Editing a nanobody against ribosomal protein bS6

The surface covered by the nanobody comprised one face of a β-sheet and a neighbouring loop on bS6, a small ribosomal subunit protein from Bacteria candidate phyla. The structures and binding outcomes described here all came from a computer model, and none was measured in an experiment.

Target sequence: MIMKKYELTILFAKDNKEAESATTAILKGLGVKKIKSNSWGVKPLAYPIKKHTEALYIYFEFEADPKTAKELGLKLKLQENIIRSLLVIAE

Starting nanobody: QVQLQESGGGLVEAGGSLRLSCLGSGLFSYIFDVGWFRQAPGKEREFVASIAWYGDDTNYADSVKGRFTISRDNAKNTVYLQMSSLKPEDTAVYYCAGIVSISGNVWGQGTQVTVSS

Co-folded model of the target and the binder:
């Protein structure tokens, strides 16, 4: 398997206190490596998304093989509290 | 850095059509959403339409529903606003805006649309 570096940015509701820990648990459950996270705090959105005018931005870096990254994408789609998520290969 | 550049504005008669384009460049793979706003002289900037860059979410202001269609071409890093049944009240500077994962909100410089009666 070829390991790749990924960046994951997730937008949560501004008052979601468990956002970072819940996402970290998903990453750990998938066995990804070298997890780093950083909260960029609550930021205004240019326009409302799903009725939210601002969002909590949480940023993750990790290493995983592409199959695991695809599975992460599927698991994140099931999370009702996520306004948006974006997974990008950092290489 | 994500940059947005609008084009396609101009003068059109009422009832006519125009298609605006918003070309993205730079770190465009980090975009969440792209949308269009407009601002008439002396008025506040107002939302027109938005589209998720990944997925199928679209949104429209009530004033443009049924007349405007937002779409995207991911291979060309471009978002389109197809405007039809144009009215003089659609006259405004139209701005493309993006919500970017690494830098928050980004705005284009705007393109003028003028609808004559």
């Amino acid at each position: 398997m070829i390991m790749k570096k990924y960046e994951l940015t997730i937008l949560f509701a501004k008052d979601n206190k468990e956002a970072e820990s819940a996402t970290t648990a998903i990453l750990k459950g998938l066995g990804v490596k070298k997890i780093k996270s950083n909260s960029w705090g609550v930021k205004p959105l240019a326009y409302p998304i799903k009725k939210h005018t601002e969002a909590l931005y949480i940023y993750f870096e990790f290493e995983a093989d592409p199959k695991t990254a695809k599975e992460l994408g599927l698991k994140l789609k099931l999370q009702e509290n996520i306004i948006r998520s974006l997974l990008v290969i950092a290489e | 850095q994500v940059q947005l550049q609008e084009s396609g504005g101009g003068l059109v008669e009422a009832g006519g059509s125009l298609r605006l384009s918003c070309l993205g460049s730079g770190l465009f793979s980090y975009i969440f959403d792209v949308g269009w706003f407009r601002q008439a002289p002396g008025k506040e900037r107002e939302f027109v339409a938005s589209i998720a860059w990944y997925g199928d979410d679209t949104n429209y202001a009530d004033s443009v529903k049924g007349r405007f269609t937002i779409s995207r071409d991911n291979a060309k890093n471009t978002v389109y606003l197809q405007m039809s049944s144009l009215k003089p009240e659609d006259t405004a500077v139209y701005y493309c805006a993006g919500i970017v994962s690494i830098s928050g909100n980004v705005w284009g410089q705007g393109t003028q649309v003028t609808v004559s009666s």

Residues were numbered consecutively along each chain, without an antibody numbering scheme. Each step edited the nanobody and compared the result with the template, the best design up to that point.

Step 1. The edit I102→V shortened a CDR3 side chain that rested on the target's W40. Predicted binding was essentially unchanged, and the template was retained. Valine only grazed W40, which suggested that close contact here was not essential.

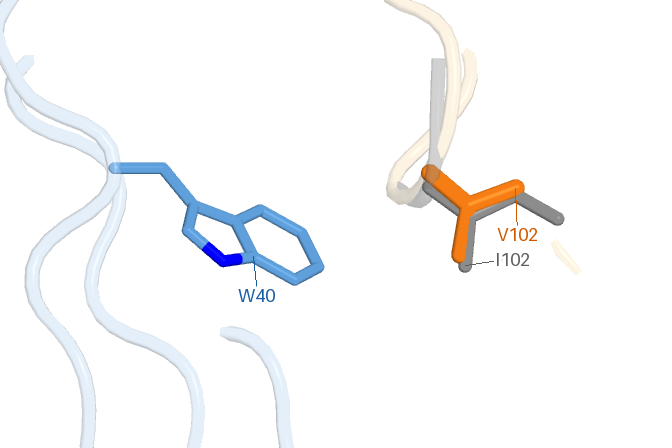
I102→V beside the target's W40, with the old side chain in gray, the new one in orange and the target in blue. Here and below, any dashes link polar atoms that lie close in one sampled model; the description keeps to bonds found in a majority of the models.

Step 2. In CDR2, Y54→I replaced an aromatic ring lying against the target's L86. The modelled interaction stayed about as strong, so Y54 remained. Isoleucine found no lasting partner on the target, implying that the tyrosine's contact had contributed little.

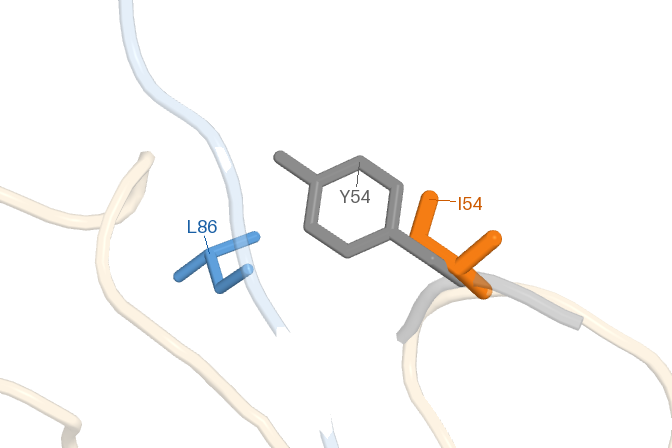
Y54→I and the target's L86.

Step 3. I99→A trimmed a CDR3 residue nestled among L45, Y47 and I49 of the target loop. The edit was predicted to weaken binding and was dropped. The model could no longer place the nanobody reliably. Alanine's methyl group was probably too small to cover these hydrophobic side chains.

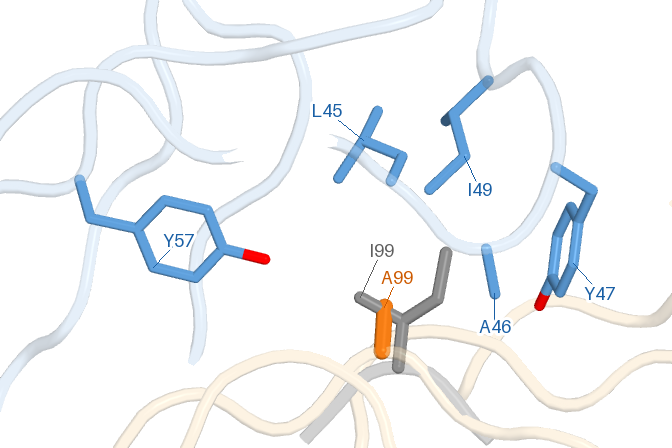
I99→A among the target's L45, A46, Y47, I49 and Y57.

Step 4. F32→L altered a CDR1 residue whose ring spanned T9, L11, R84, S85 and L86 on the target sheet. The variant was expected to be a stronger binder and became the template. Leucine kept contact with L11, R84 and L86. Elsewhere, the nanobody's D33 reached the target's I49 and its D57 settled against R84, while its Y30 eased away from E7. Since the new residue touched less of the sheet, the benefit may have come from a smaller side chain letting its neighbours seat better.

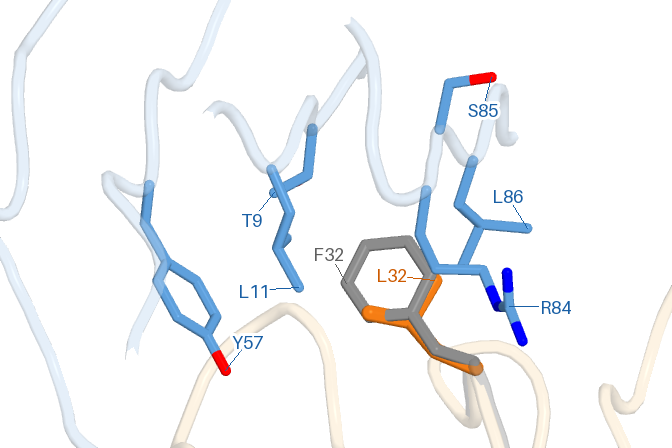
F32→L with the target's T9, L11, Y57, R84, S85 and L86.

Step 5. D33→W in CDR1 was combined with S101→M in CDR3. The aspartate had formed a salt bridge with the target's R84 and touched Y47 and I49, while the serine lay against T9. The modelled interaction became much weaker, and both edits were discarded. No dependable binding arrangement emerged. Loss of the charge pair and crowding by larger side chains were both plausible causes, but the edits could not be judged separately.

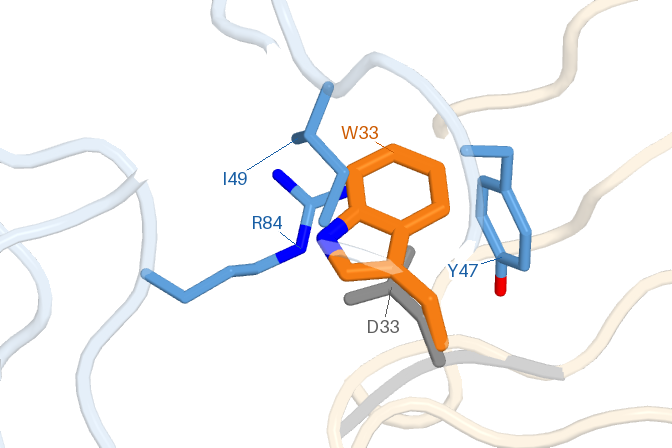
D33→W, overlaid on the template's pose, with the target's Y47, I49 and R84.

Step 6. S29→T in CDR1 accompanied A52→I in CDR2. The serine had brushed the target's L86 and V88, and the alanine had just reached R84. Together the edits were predicted to strengthen binding, and both entered the template. T29 only skimmed L86, whereas I52 lay against R84. The nanobody's D33 gained a hydrogen bond to the target's Y47 but left I49, its L32 left R84, and its G35 lost a backbone hydrogen bond to Y47. Isoleucine may have helped by covering the hydrocarbon portion of the arginine, although neither edit was tested alone.

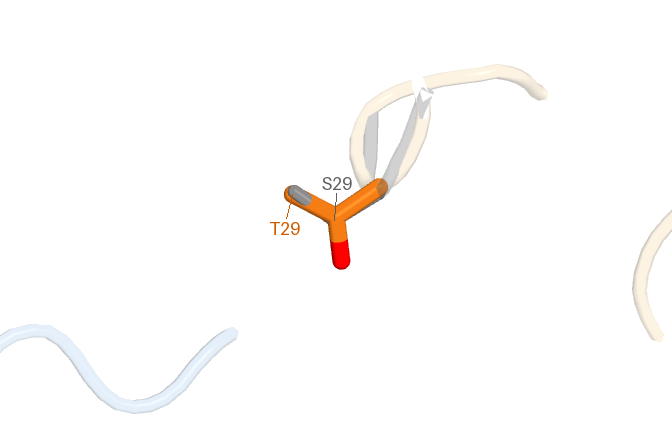
S29→T, with no target residue near enough to be shown.

Step 7. D33→Y was paired with G104→E in CDR3. D33 had been hydrogen-bonded to the target's Y47 and salt-bridged to R84, while G104 made glancing contact with Y57. By the model, this variant was far less likely to bind, and it was set aside. Its position on the target was uncertain. As in step 5, an aromatic residue had displaced the acid, but putting a charged side chain in place of a flexible glycine could also have been responsible.

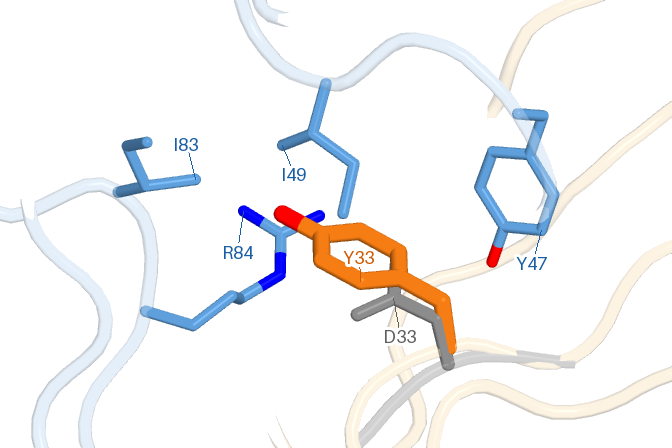
D33→Y, superimposed on the template's pose, with the target's Y47, I49, I83 and R84.

Step 8. N105→D changed a CDR3 amide that hydrogen-bonded to the target backbone at P44 and A46 and touched L45 and A46. Predicted binding weakened sharply, so asparagine stayed. Aspartate retained only the contact with A46. Although similar in shape, it lacked the side-chain NH₂ that could donate hydrogen bonds, and it probably placed a negative charge near backbone carbonyl oxygens.

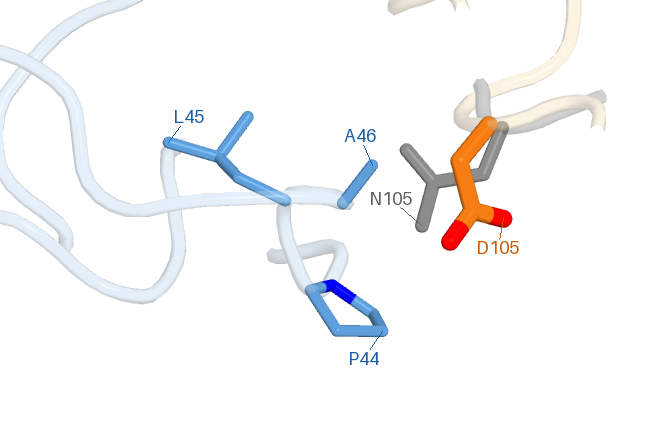
N105→D beside the target's P44, L45 and A46.

Step 9. At the base of CDR3, A97→V enlarged a residue that had scarcely reached the target's A46. The modelled interaction grew stronger, and this variant became the template. Valine fitted against both A46 and Y47, apparently filling spare room beside the loop. The nanobody's L32 also regained R84, although D33 lost its hydrogen bond to Y47 and N105 drew away from L45.

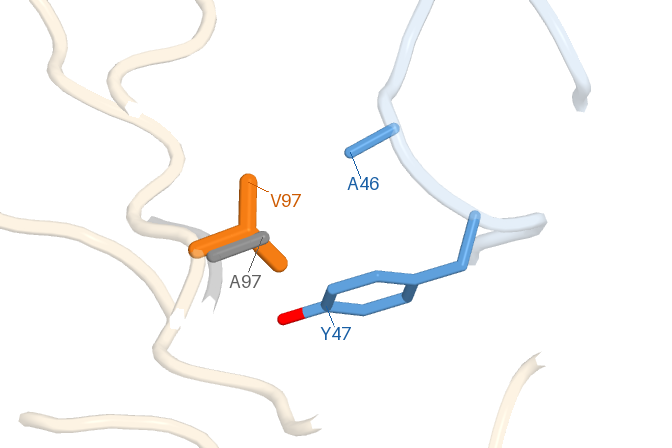
A97→V with the target's A46 and Y47.

Step 10. Y30→L in CDR1 was made together with the reversal V97→A. The tyrosine had hydrogen-bonded to the target's E7 and rested on E7 and V88, while the valine met A46 and Y47. The result was expected to be a much weaker binder and was not kept. L30 merely brushed L86, A97 hardly reached the loop, and L32 lost contact with R84. Undoing step 9 presumably accounted for part of the decline, and losing the bond to E7 may have added to it.

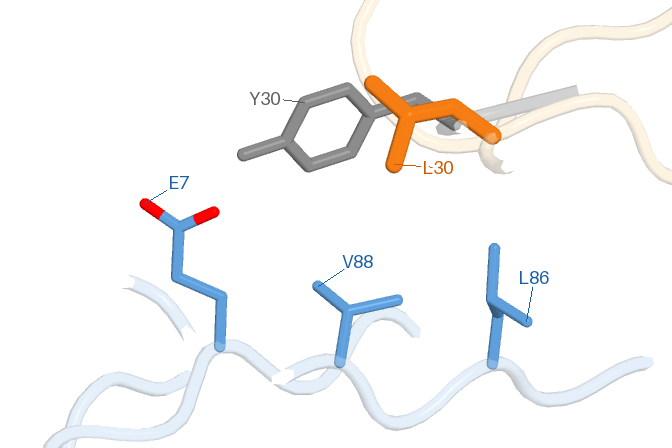
Y30→L with the target's E7, L86 and V88.

Step 11. Y30→H put a smaller polar ring in place of the tyrosine that bridged the target's E7 and V88. The model made binding less likely, and the template stood. Histidine still hydrogen-bonded to E7, and the nanobody's N105 regained L45, but the snug fit against E7 and V88 was gone. The hydrogen bond alone thus seemed insufficient to replace tyrosine.

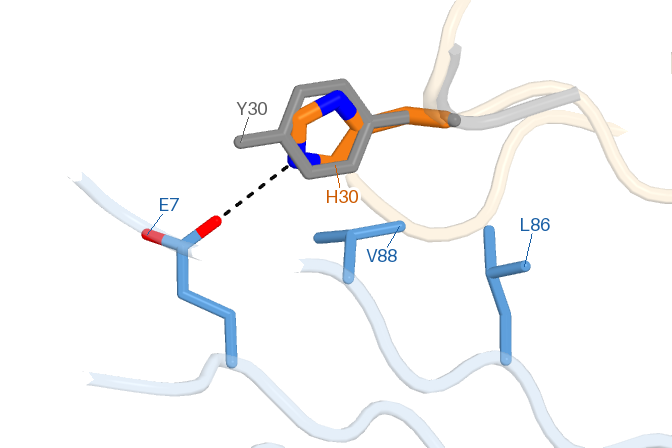
H30 in place of Y30, near the target's E7, L86 and V88.

Step 12. I52→W introduced a large ring where isoleucine lay along the target's R84. The variant was predicted to bind about as well, and isoleucine was retained. Tryptophan also rested on R84, while the nanobody's D57 formed a salt bridge with that arginine and D33 touched I49. The position appeared to have room for bulk, but the added contacts brought no clear benefit.

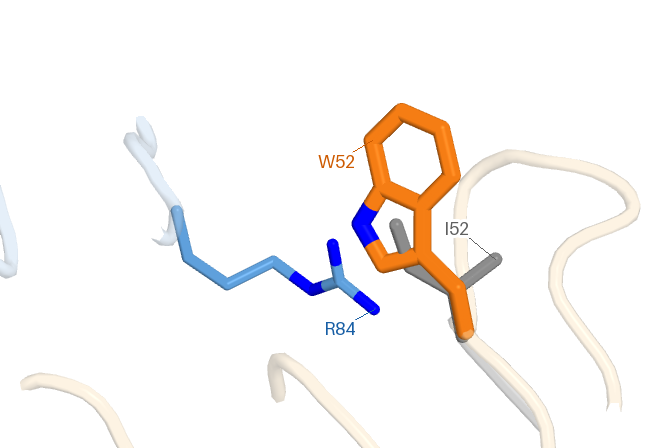
I52→W against the target's R84.

Step 13. V34→L in CDR1 was combined with I102→L. V34 had made a backbone hydrogen bond with the target's Y47, and I102 had touched W40. The modelled interaction weakened, and neither edit was carried forward. L34 lost the hydrogen bond and only grazed Y47, although L102 contacted both W40 and Y59, and the nanobody's T29 reached V88. A backbone shift at position 34 was a possible cause, but the pairing left this unresolved.

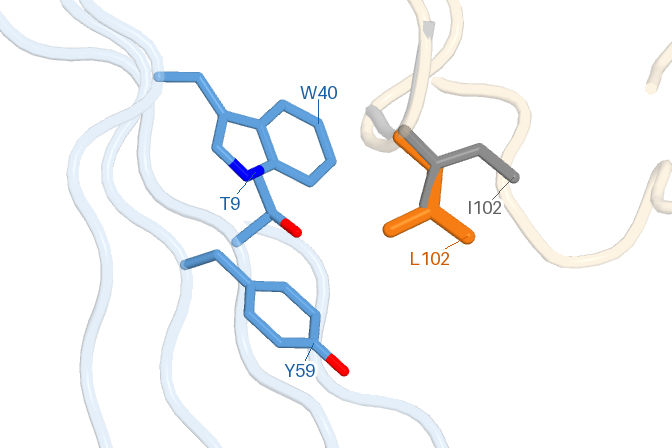
I102→L with the target's T9, W40 and Y59.

Step 14. Y30→R offered a positive charge where tyrosine had engaged the target's E7 and V88. This was predicted to weaken binding, so Y30 stayed. Arginine formed a salt bridge with E7 but did not lie against V88, and the nanobody's L32 lost R84. The charge pair apparently could not make up for the fit of the ring.

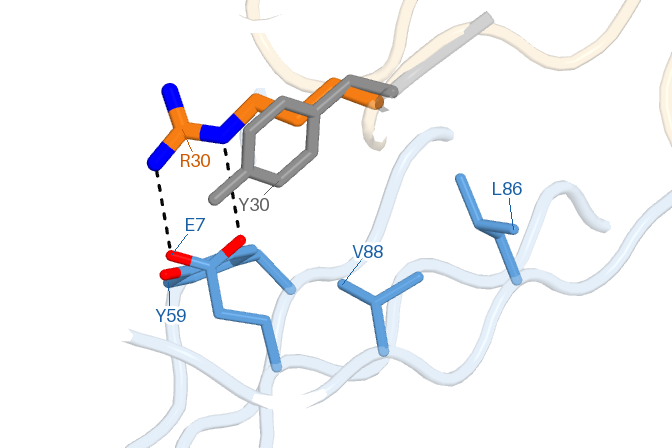
Y30→R with the target's E7, Y59, L86 and V88.

Step 15. Y30→I placed a branched hydrocarbon at the same site over the target's E7 and V88. The variant was expected to be a far weaker binder and was rejected. Isoleucine lost both partners and only skimmed L86, while the nanobody's D33 moved against R84 and L32 moved off it. The larger decline than with histidine or arginine suggested that a polar link to E7 mattered alongside the ring's packing.

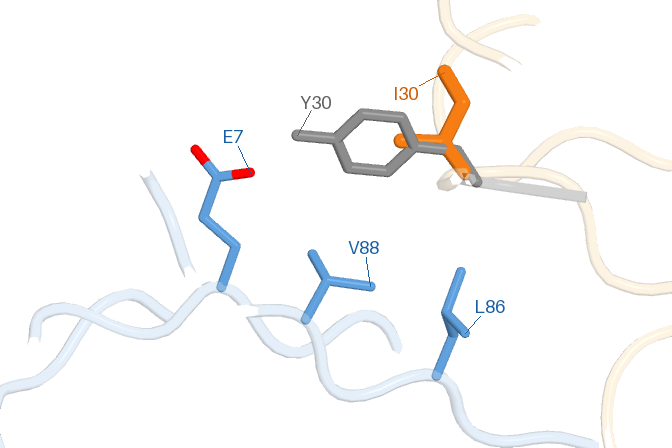
Y30→I near the target's E7, L86 and V88.

Step 16. S101→A removed the hydroxyl from the CDR3 residue touching the target's T9. The modelled interaction hardly changed, and the template kept its serine. Alanine still met T9, and the nanobody's T29 reached V88. The hydroxyl therefore seemed dispensable.

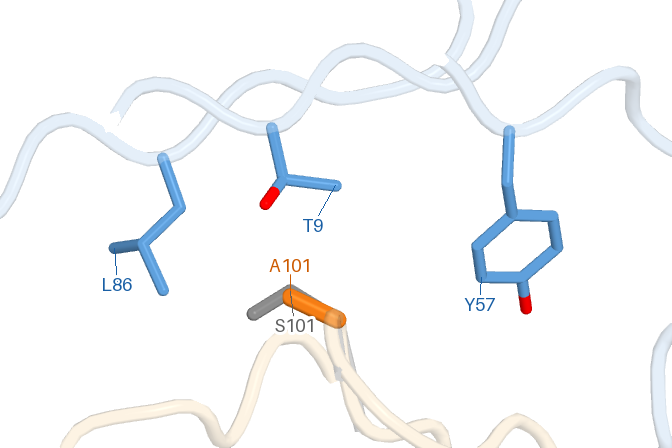
S101→A with the target's T9, Y57 and L86.

Step 17. L32→Y restored an aromatic ring where leucine touched the target's L11, R84 and L86. By the model, the variant was less likely to bind, and leucine remained. Tyrosine kept those partners, reached S85 and T9, and hydrogen-bonded to both the side chain and backbone of T9. The nanobody's N105 regained L45, but its V34 lost the backbone hydrogen bond to Y47. In keeping with step 4, a ring here may have gained local contacts at the expense of the neighbouring fit.

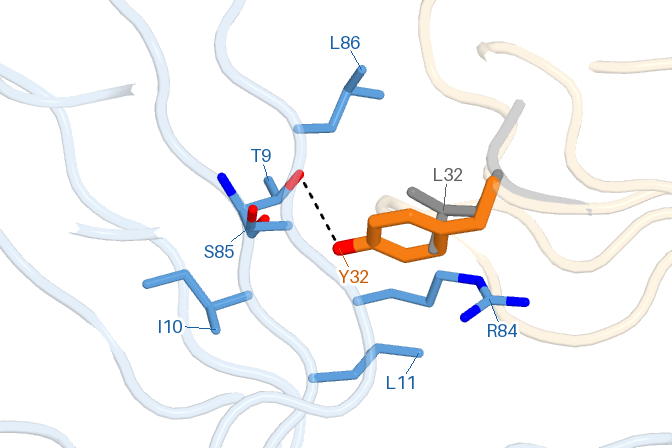
L32→Y with the target's T9, I10, L11, R84, S85 and L86.

Step 18. D33→E and I52→L were made together. Both original residues had engaged the target's R84, the aspartate through a salt bridge, and D33 had also touched Y47. The pair was predicted to weaken binding and was dropped. The replacements preserved those contacts, E33 added a hydrogen bond to Y47, and N105 reached L45. However, the nanobody's L32 left R84 and V34 lost its backbone bond to Y47. The longer acid may have displaced CDR1, though an effect of L52 could not be excluded.

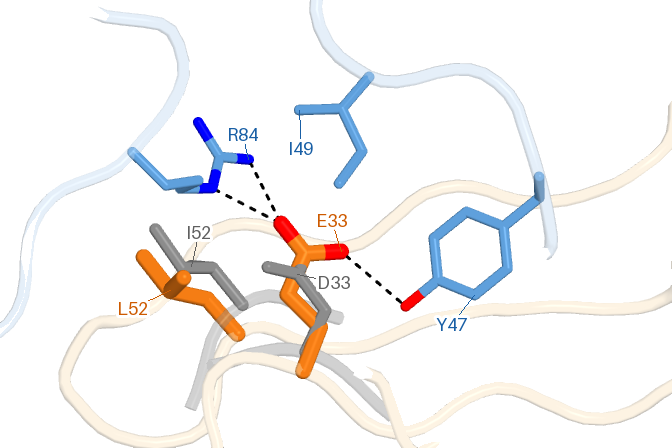
D33→E and I52→L with the target's Y47, I49 and R84.

Step 19. I31→L rearranged the branching of a CDR1 residue that lightly touched the target's L86. The modelled interaction became weaker, and the template was unchanged. Leucine made the same faint contact, so the contacts did not explain the result.

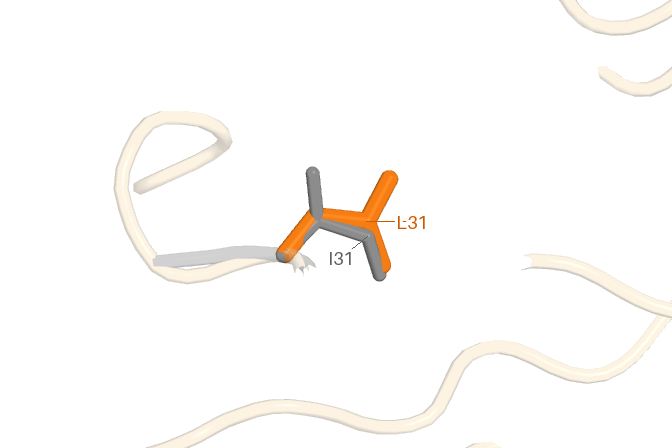
I31→L, with no target residue close enough to appear.

The best design overall was the template from step 9, carrying S29→T, F32→L, A52→I and A97→V. It was expected to be a much stronger binder than the starting nanobody, and its interface was modelled with confidence.

Final nanobody: QVQLQESGGGLVEAGGSLRLSCLGSGLFTYILDVGWFRQAPGKEREFVASIIWYGDDTNYADSVKGRFTISRDNAKNTVYLQMSSLKPEDTAVYYCVGIVSISGNVWGQGTQVTVSS

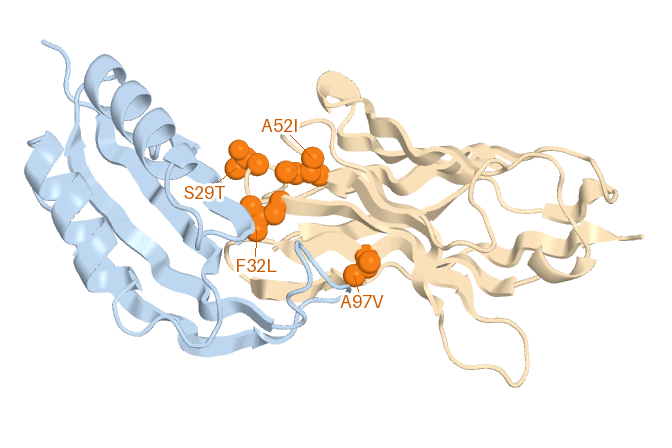
The final complex, with the target in pale blue, the nanobody in pale orange and side chains that differ from the start as orange spheres.

Taken together, the predictions favored a binder that held both the loop and the sheet of bS6. At the loop, they favored hydrophobic cover from the nanobody's V97 and I99, a neutral hydrogen-bond donor at 105 facing the target backbone, and an intact backbone bond from V34 to the target's Y47. The nanobody's F37, F47 and S50 also surrounded Y47 but were never varied. On the sheet, the preferred residues were tyrosine at 30, to engage both E7 and V88, and leucine at 32, over L11, R84 and L86. The target's R84 was best served by aspartate at 33 with isoleucine or tryptophan at 52, although the evidence for aspartate came only from paired edits. Positions 54, 101 and 102 tolerated the single edits tried.

The predictions argued against alanine at 97 or 99, an acid at 105, an aromatic ring at 32, leucine at 31 and every tested replacement for Y30, especially a purely hydrocarbon side chain. They also gave reason for caution with bulky residues at 33 and with edits that added local contacts while loosening the backbone bond to the target's Y47.